# Reading a Helical Interface: A Designed Minibinder on a CsbD Family Protein

The most distinctive residue at this site is a tryptophan, whose broad aromatic side chain offers a large greasy surface with a single polar N–H. It belongs to a CsbD family protein from Nitrospira, the target here, and the stretch shown may be only one domain of it. The binder is an 81-residue helical minibinder.

Target sequence: MYNEDQFYGNWKQLKGALKENWGEFTDDDLLAIEGRTDRFEGKLQERYGERKEEVRAWVDEWLENHPYDARDQKN

Starting binder sequence: HESPAARLARILASMRAILRAIRDNAIEQTEDPEDVRDMIAVVEIFEFRLEMEEETEAVREVKEEAAALLRRLREKLRRLQ

Modelled complex:
């Protein structure tokens, strides 16, 4: 059984940071292209394509600083 | 310093843990479509990050888990709207 407070704390921080930096993209694109997979993938690449290295660095650094406790996930 | 391969393995493990926590704990507990949209955004960012890597077996496995979870999240979003 995983500690729900620990999970929700990390998840809320991750989504908060993502929404602060990328939220206008994801909210608008999901509403505008729901059900059109090819269009969504094209928009994602268009929006994030010039910021690839920023996204990679941010995701990797965040995961390294907020590692989930894998003990419960392994069991 | 840790090797690049070892660092990637830790990053993949963290991604899988988050994906599985969403799958097993968070998706059934939420009734807020905004929260489901946020989960979708996280999984899509993980997929985008994974597309930057060479496709090893480990990367492919995480991509498959992310794709399966995305399908469930999009279906749940449809039911909540």
């Amino acid at each position: 059984m995983y500690n729900e407070d620990q999970f929700y704390g990390n998840w809320k921080q991750l989504k908060g940071a993502l929404k602060e930096n990328w939220g206008e993209f994801t909210d608008d694109d999901l509403l505008a292209i729901e059900g059109r997979t090819d269009r969504f993938e094209g928009k994602l690449q268009e929006r994030y394509g010039e910021r690839k290295e920023e996204v990679r660095a941010w995701v990797d650094e965040w995961l390294e600083n907020h590692p989930y406790d894998a003990r419960d996930q392994k069991n | 310093h840790e090797s690049p391969a070892a660092r990637l393995a830790r990053i993949l493990a963290s991604m899988r843990a988050i994906l599985r926590a969403i799958r097993d704990n968070a998706i059934e507990q939420t009734e807020d479509p905004e929260d489901v949209r946020d989960m979708i955004a996280v999984v899509e960012i993980f997929e985008f990050r994974l597309e930057m890597e060479e496709e090893t077996e480990a990367v492919r496995e995480v991509k498959e888990e992310a794709a399966a979870l995305l399908r469930r999240l999009r279906e749940k979003l449809r039911r909540l709207q």

The tryptophan is target Trp11. In the starting model, binder helix 2 covered it with Asp38, Met39 and Val42, while Asp38 also paired with target Lys15 and Lys19. Helix 1 laid Ala21, Ile22 and Ala26 against target Phe7. Farther along helix 2, Ile45, Phe46 and Phe48 met a greasy patch that included target Leu18, Leu44, Tyr48, Val55 and Val59, and Arg49 paired with target Asp60. Structures and binding effects alike were computed, not measured; however plausible, they remain predictions.

Each variant below was built on the best design so far and compared with it.

## p.Ala21Asp, p.Glu44Asn and p.Phe48Arg

This variant changed one residue on binder helix 1 and two on helix 2. Ala21 had touched target Phe7, Glu44 had rested on target Phe40, and Phe48 had filled a space among target Leu44, Tyr48 and Val55. If the binder took on these three substitutions, its engagement with the target was predicted to be impaired, and the starting design was kept. The model gave no reliable placement for the new side chains. A likely reason is that Asp21 and Arg48 put charge where the target offers mainly greasy surface, though the three effects cannot be separated.

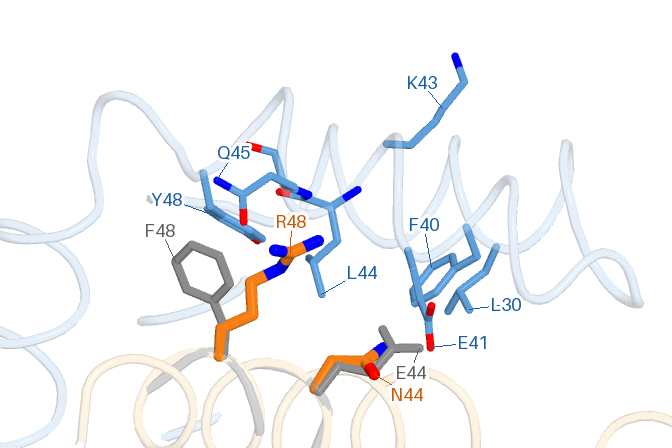
Binder substitutions p.Phe48Arg and p.Glu44Asn laid onto the earlier design's pose, with the old side chains gray, the new ones orange and target residues including Phe40, Leu44 and Tyr48 blue. Throughout, dashed lines are the polar contacts of just the one model drawn; the description keeps to bonds found in a majority of the models.

## p.Met15Leu, p.Asp35Tyr and p.Ile45Tyr

On helix 1, Met15 had packed against target Leu63. On helix 2, Asp35 had formed a salt bridge with target Lys15, and Ile45 had contacted target Leu18. With all three substitutions in place, predicted binding fell sharply, so the starting design still stood. The new contacts could not be read with confidence. The loss of the negative charge facing Lys15 and the extra bulk at position 45 are both plausible causes, and this variant cannot choose between them.

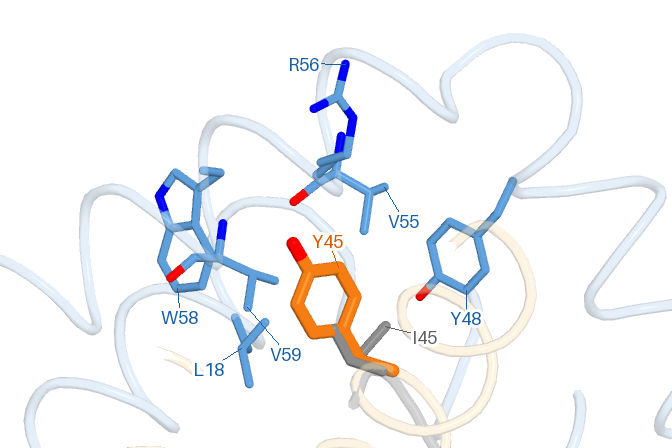
Binder substitution p.Ile45Tyr laid onto the earlier design's pose, near target Leu18, Tyr48, Val55 and Trp58.

## p.Ala21Gly, p.Ala26Leu and p.Phe48Val

Ala21 and Ala26, both on helix 1, had each packed on target Phe7. Phe48, on helix 2, had packed on target Leu44, Tyr48 and Val55. Computationally, the binder carrying these substitutions bound favorably compared with the best design so far, and it became the new best. Gly21 kept only a slight touch on Phe7, but Leu26 reached Phe7, Tyr8 and Trp11, and Val48 held all three of its predecessor's contacts. Asp38 lost its contacts with Trp11 and Lys15. The larger greasy side chain at position 26 probably helped, although the three substitutions were not tested apart.

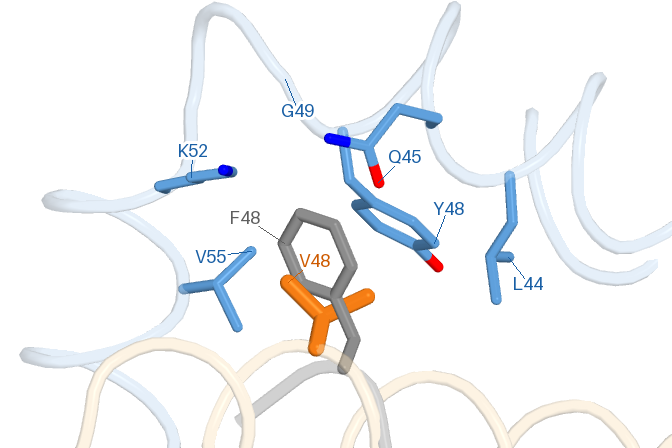
Binder substitution p.Phe48Val beside target Leu44, Tyr48 and Val55.

## p.Gln29Arg

Gln29 sits near the end of helix 1, where it had hydrogen-bonded to target Tyr8. What this substitution did, basically, was leave predicted binding about as it was, and Gln29 was retained. Arg29 kept the hydrogen bond to Tyr8 and added a salt bridge with target Glu4. The opposite charges suit each other, but a salt bridge exposed to water often contributes little, which may be why the gain in contacts brought no clear gain in binding.

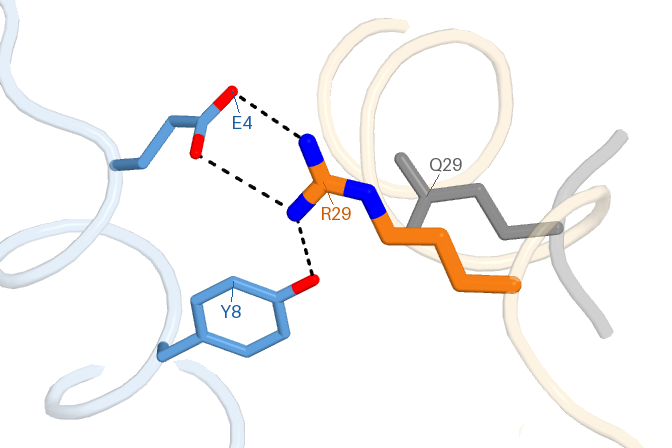
Binder substitution p.Gln29Arg near target Glu4 and Tyr8.

## p.Gly21Ala, p.Leu26Pro and p.Val48Tyr

Gly21 had only grazed target Phe7. Leu26 had covered Phe7, Tyr8 and Trp11, and Val48 had packed on target Leu44, Tyr48 and Val55. For this variant, the model expected binding to fall by a large margin, and the best design so far was unchanged. No dependable pose emerged for the altered residues. Proline is poorly tolerated within most helices, so p.Leu26Pro is a reasonable suspect, but the larger ring at position 48 may also have contributed.

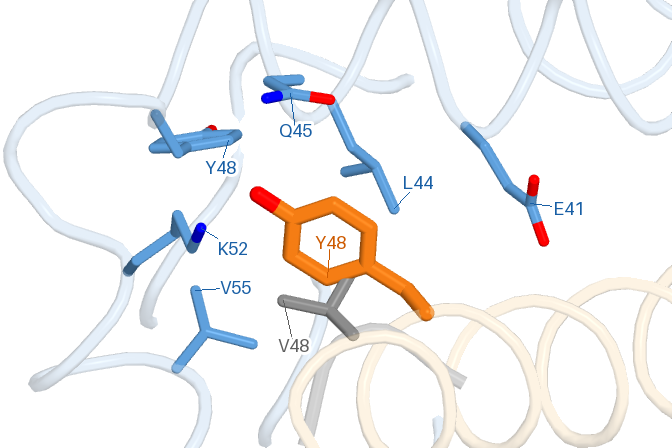
Binder substitution p.Val48Tyr near target Leu44, Tyr48 and Val55.

## p.Met39Ile, p.Ile45Gln and p.Gln81Asn

Met39, on helix 2, had packed on target Trp11. Ile45 had by now settled among target Leu18, Trp22, Tyr48, Val55 and Trp58. Gln81, at the binder's loose C-terminal end, had made only passing contact with target Glu34. If the binder took on this trio, its engagement with the target was predicted to be severely impaired, so none was carried forward. The interface was not modelled with confidence. The likeliest cause is p.Ile45Gln, which put a polar amide into a largely greasy pocket, though its share was not isolated.

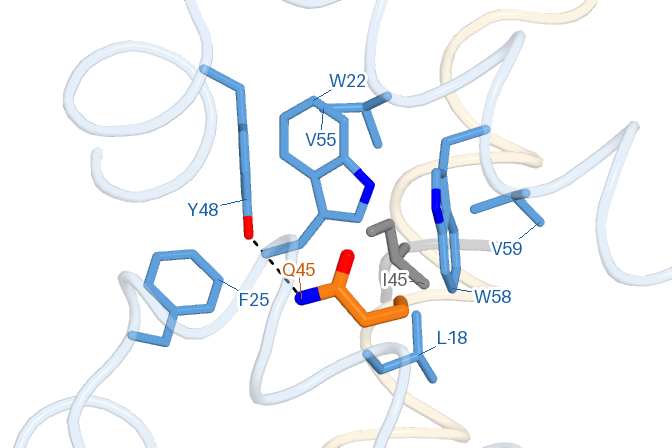
Binder substitution p.Ile45Gln among target Leu18, Trp22, Tyr48, Val55 and Trp58.

## p.Ile22Glu, p.Asp35Asn and p.Asp38Ser

Ile22, on helix 1, had packed on target Trp11. On helix 2, Asp35 had lightly touched target Lys15, while Asp38 had packed on Lys15 and paired with target Lys19. With these substitutions in place, predicted binding dropped steeply, and the earlier residues were kept. The new side chains had no trustworthy placement. The variant brought a charge towards Trp11 while removing two negative charges near the lysines; either change could have hurt.

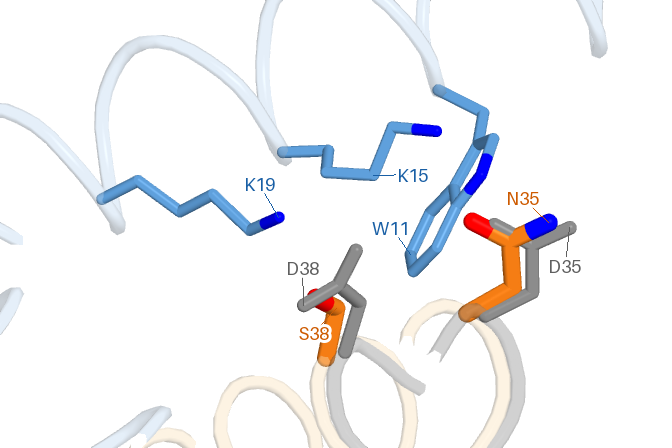
Binder substitutions p.Asp38Ser and p.Asp35Asn laid onto the earlier design's pose, near target Trp11, Lys15 and Lys19.

## p.Gly21Glu and p.Arg49Phe

Gly21 had made only slight contact with target Phe7. Arg49, on helix 2, had packed along target Arg56, Val59 and Asp60 and formed a salt bridge with Asp60, despite the like charge of nearby Arg56. Computationally, the binder carrying both substitutions bound unfavorably compared with the best design so far, which was therefore retained. The model offered no firm view of the new contacts. Phenylalanine cannot pair with Asp60, which may explain part of the loss, but Glu21 confuses the picture.

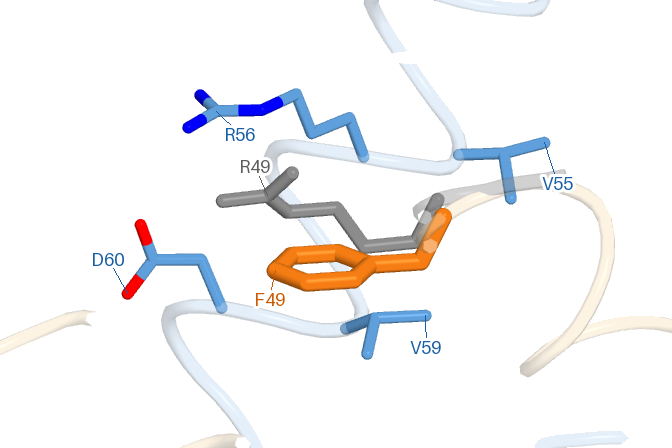
Binder substitution p.Arg49Phe near target Arg56, Val59 and Asp60.

## p.Arg49Ile

Here position 49 changed alone, from the same Arg49 that packed on target Arg56, Val59 and Asp60 and paired with Asp60. What this substitution did, basically, was reduce predicted binding, and Arg49 stayed. The position of Ile49 was too uncertain to interpret. Because nothing else changed, the predicted loss belongs to this substitution, and the missing salt bridge to Asp60 is its most natural explanation.

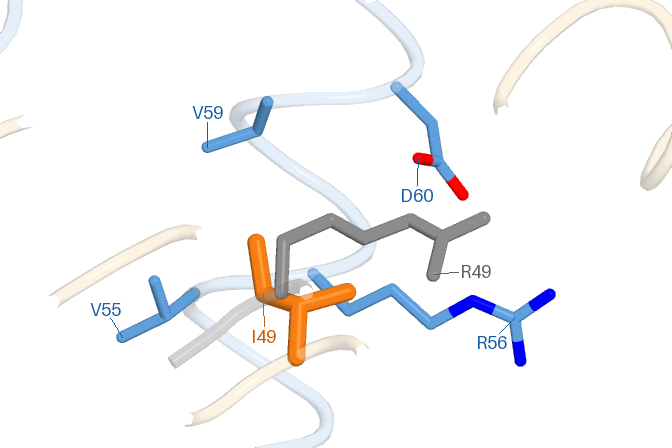
Binder substitution p.Arg49Ile near target Arg56, Val59 and Asp60.

## p.Ile18Thr

Ile18 lies midway along helix 1 and had packed on target Leu14. For p.Ile18Thr, the model expected binding to hold about level, and Ile18 was kept. Thr18 made only light contact with target Phe7, Leu14 and Leu63, while Asp38 regained contact with Trp11. The smaller, more polar side chain gripped less, and the shift at Asp38 may have compensated.

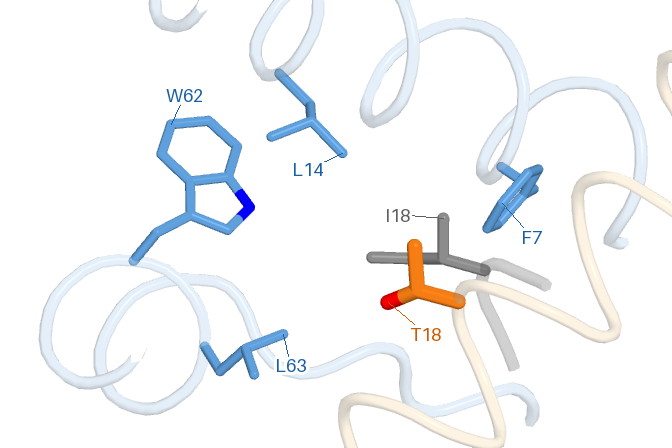
Binder substitution p.Ile18Thr near target Phe7, Leu14 and Leu63.

## p.Asn25Ile

Asn25, on helix 1, had packed on target Phe7, and its backbone had hydrogen-bonded to target Tyr8. If the binder took on p.Asn25Ile, its engagement with the target was predicted to be enhanced, and this became the best design so far. Ile25 packed on Phe7 and target Glu4, while the backbone hydrogen bond was no longer seen. A greasy side chain probably suits the Phe7 ring better than a polar amide, and as the only change, it earns the predicted gain.

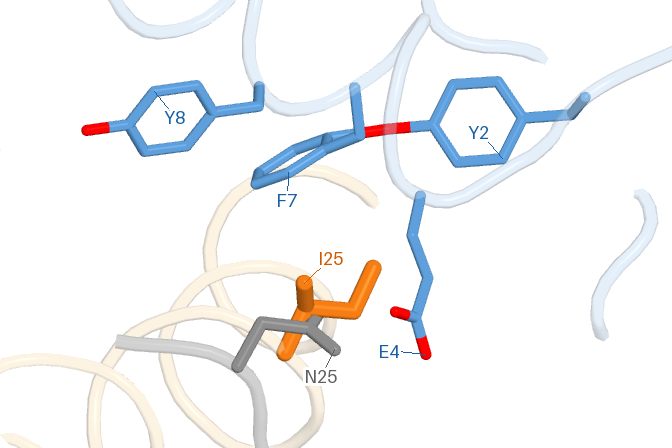
Binder substitution p.Asn25Ile near target Glu4, Phe7 and Tyr8.

## p.Ile25Leu, p.Asp35Asn and p.Phe46Tyr

Ile25 had packed on target Glu4 and Phe7. On helix 2, Asp35 had paired with target Lys15, and Phe46 had packed on target Val59. With these substitutions in place, predicted binding rose, and all three were carried forward. Leu25 touched Glu4, Phe7 and Tyr8, with the backbone hydrogen bond to Tyr8 present again. Asn35 only brushed Lys15, and Tyr46 kept Val59. The broader contact at position 25 may have outweighed the lost salt bridge, but no single substitution can be credited.

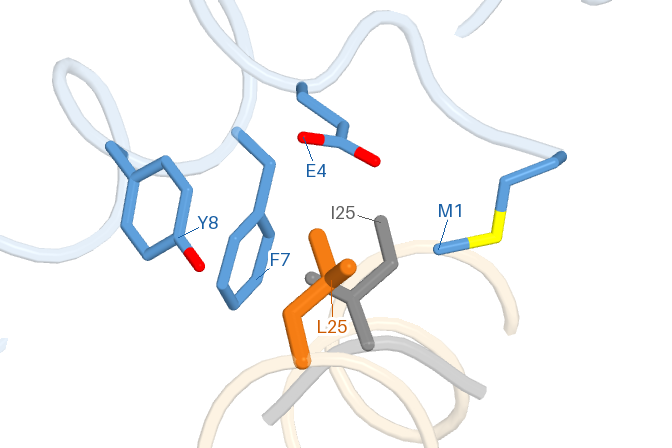
Binder substitution p.Ile25Leu near target Glu4, Phe7 and Tyr8.

## p.Asp38Gly

Asp38, on helix 2, had formed a salt bridge with target Lys19. Computationally, the binder carrying this single substitution bound far less favorably than the best design so far, so Asp38 remained. The model did not place the altered region reliably. Glycine has no side chain to answer the lysine's positive charge, which probably accounts for at least part of the large predicted loss.

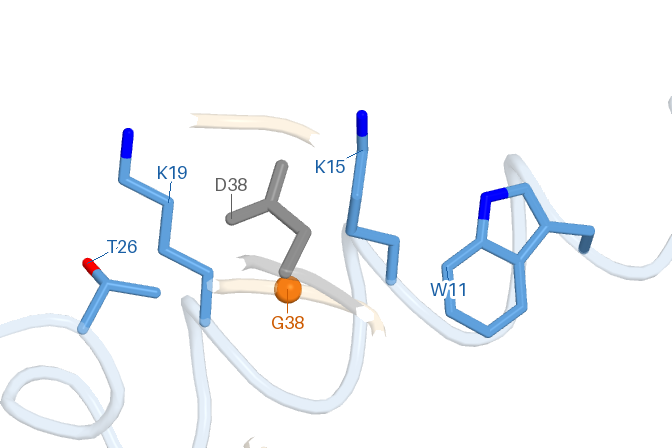
Binder substitution p.Asp38Gly near target Trp11, Lys15 and Lys19.

## p.Ile22Leu, p.Leu25Tyr and p.Val42Thr

Ile22 had packed on target Trp11. Leu25 had covered target Glu4, Phe7 and Tyr8, with its backbone hydrogen-bonded to Tyr8. Val42, on helix 2, had touched Trp11 and target Leu14. What these substitutions did, basically, was leave predicted binding about where it had been, and the variant was not adopted. Leu22 reached both Phe7 and Trp11, Tyr25 packed on target Asn3, Glu4 and Phe7, and Thr42 kept only Trp11. Asn35 gained hydrogen bonds to Trp11 and Lys15. Gains and losses seem to have balanced.

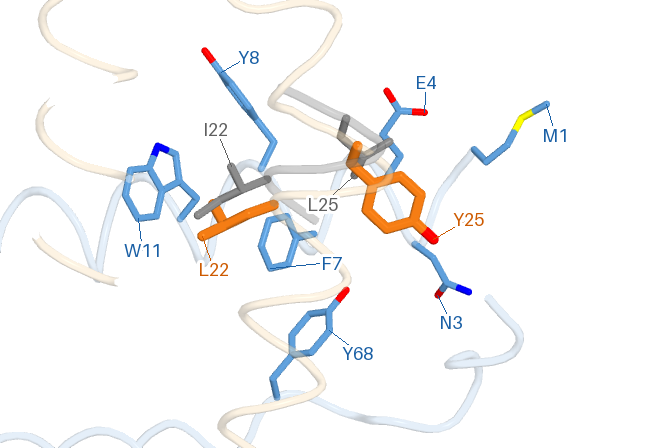
Binder substitutions p.Leu25Tyr and p.Ile22Leu near target Glu4, Phe7, Tyr8 and Trp11.

## p.Gln29Arg and p.Glu44Asn

At this stage Gln29 had no steady contact with the target, and Glu44, on helix 2, packed on target Phe40. For this pair, the model expected binding to rise by a large margin, and both substitutions entered the best design so far. Arg29 hydrogen-bonded to Tyr8. Asn44 hydrogen-bonded to target Glu41 and Gln45 and packed on Leu44, while neighboring Arg37, Ile40 and Ala41 also gained contacts. Replacing an acid with a neutral amide beside Glu41 probably helped. p.Gln29Arg alone had made little difference in an earlier background, but the pair was not separated here.

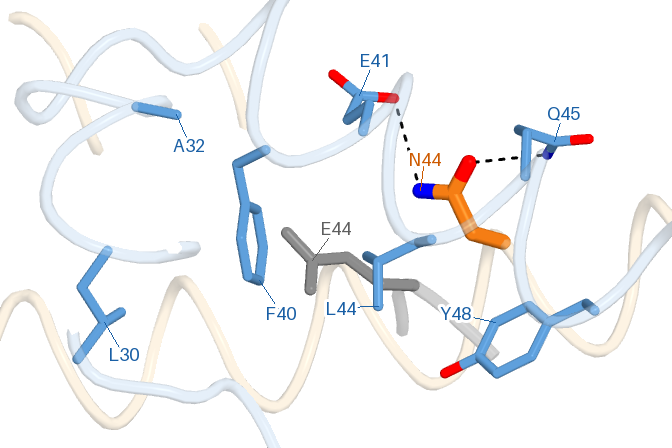
Binder substitution p.Glu44Asn near target Phe40, Glu41, Leu44 and Gln45.

## p.Ala13Thr, p.Arg49Tyr and p.Glu53Ala

Ala13, on helix 1, had packed on target Tyr68. Arg49 had kept its packing on target Arg56, Val59 and Asp60 and its salt bridge to Asp60, and Glu53, in the loop after helix 2, had paired with Arg56. If the binder took on these substitutions, its engagement with the target was predicted to be impaired, and the best design so far was kept. Tyr49 held the same three neighbors and hydrogen-bonded to Asp60, but Thr13 and Ala53 had no steady contact. The loss of two salt bridges is the likeliest reason, shared between positions 49 and 53.

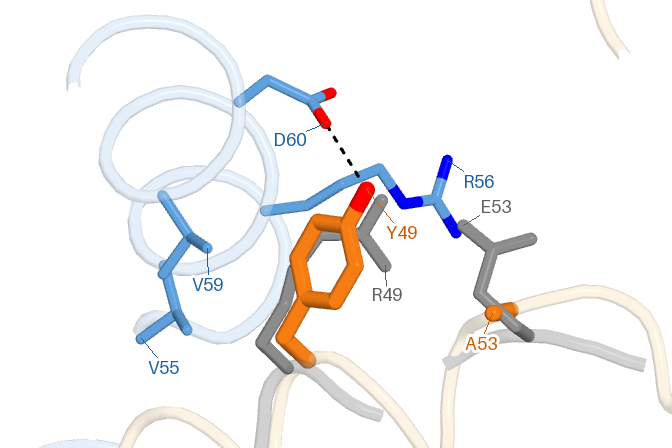
Binder substitutions p.Arg49Tyr and p.Glu53Ala near target Arg56, Val59 and Asp60.

## p.Ile11Leu, p.Leu26Phe and p.Leu70Ile

Ile11, on helix 1, had packed on target Asp60 and Glu64. Leu26 had covered Phe7, Tyr8 and Trp11, and Leu70, on helix 3, had only skimmed Glu41. With these substitutions in place, predicted binding fell heavily, and none was kept. Leu11 exchanged Glu64 for Leu63, while Phe26 and Ile70 kept their predecessors' partners. Elsewhere, Ser14 lost its hydrogen bond to the backbone of Tyr68, and Ala17 and Ile18 lost contacts with target Tyr2 and Trp62. The bulkier ring at position 26 may have shifted helix 1, but the contacts do not settle the cause.

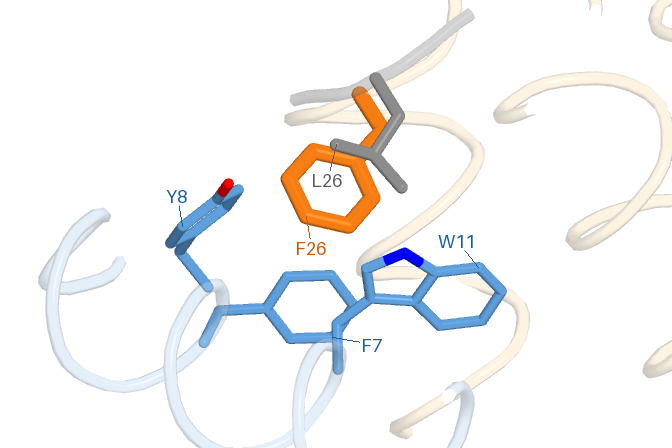
Binder substitution p.Leu26Phe near target Phe7, Tyr8 and Trp11.

## p.Ile22Ala

Ile22 had packed on target Trp11 from helix 1. Computationally, the binder carrying p.Ile22Ala bound far less favorably than the best design so far, and Ile22 was retained. Ala22 only grazed Phe7 and no longer met Trp11. Asp38 touched Trp11 instead, and Arg7 gained a salt bridge with Asp60, yet neither made up the difference. The small side chain probably left too little greasy surface against the tryptophan.

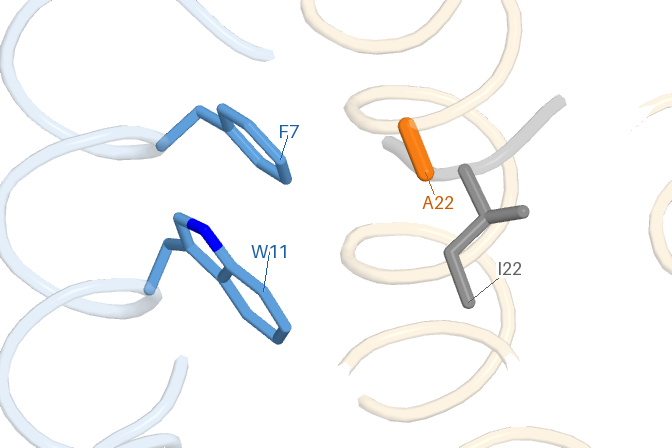
Binder substitution p.Ile22Ala near target Phe7 and Trp11.

## The Overall Best Design

The best design overall was the one that gained p.Gln29Arg and p.Glu44Asn together. Relative to the start, it also carried Gly21, Leu25, Leu26, Asn35, Tyr46 and Val48, and its predicted binding was far better.

Final binder sequence: HESPAARLARILASMRAILRGIRDLLIERTEDPENVRDMIAVVNIYEVRLEMEEETEAVREVKEEAAALLRRLREKLRRLQ

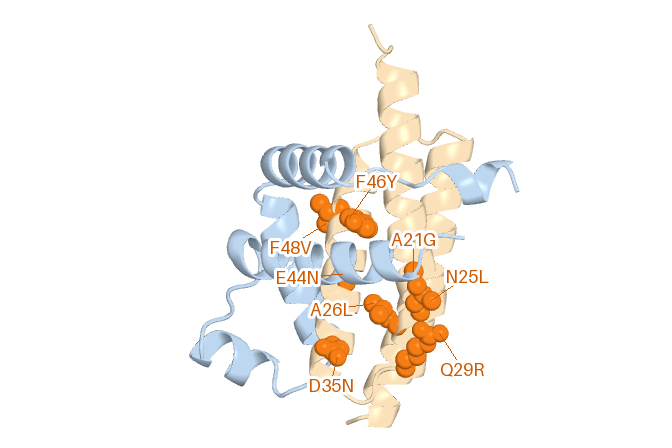
The whole final complex, with the target pale blue, the binder pale orange and the side chains that differ from the start shown as orange spheres.

## What This Target Wants from a Binder

The predictions favor a greasy ridge on helix 1 facing target Phe7, Tyr8 and Trp11. Position 22 needs a branched aliphatic side chain: isoleucine served well, leucine appeared in a variant that held level, and alanine alone was costly. Position 25 favors a greasy residue over asparagine. Leucine at position 26 belonged to a successful combination, whereas proline and phenylalanine appeared only in variants that fell badly.

On helix 2, Asp38 should keep its negative charge near target Lys19, and Arg49 its positive charge near Asp60; single substitutions at each support this. Isoleucine at position 45 suits the greasy pocket around target Trp22 and Trp58, and valine at 48 suits the space by Tyr48 and Val55, though the alternatives there were tested only in company. Asn44 looks promising beside Glu41, but it came with Arg29 in the best design and had also appeared in a losing combination.

What to avoid, on these predictions, is trimming the contact with Trp11 or removing the charges that answer Lys19 and Asp60. Polar or oversized side chains in the pocket around position 45 also look risky, with less certainty. Position 18 seems more forgiving, since threonine there left predicted binding about level.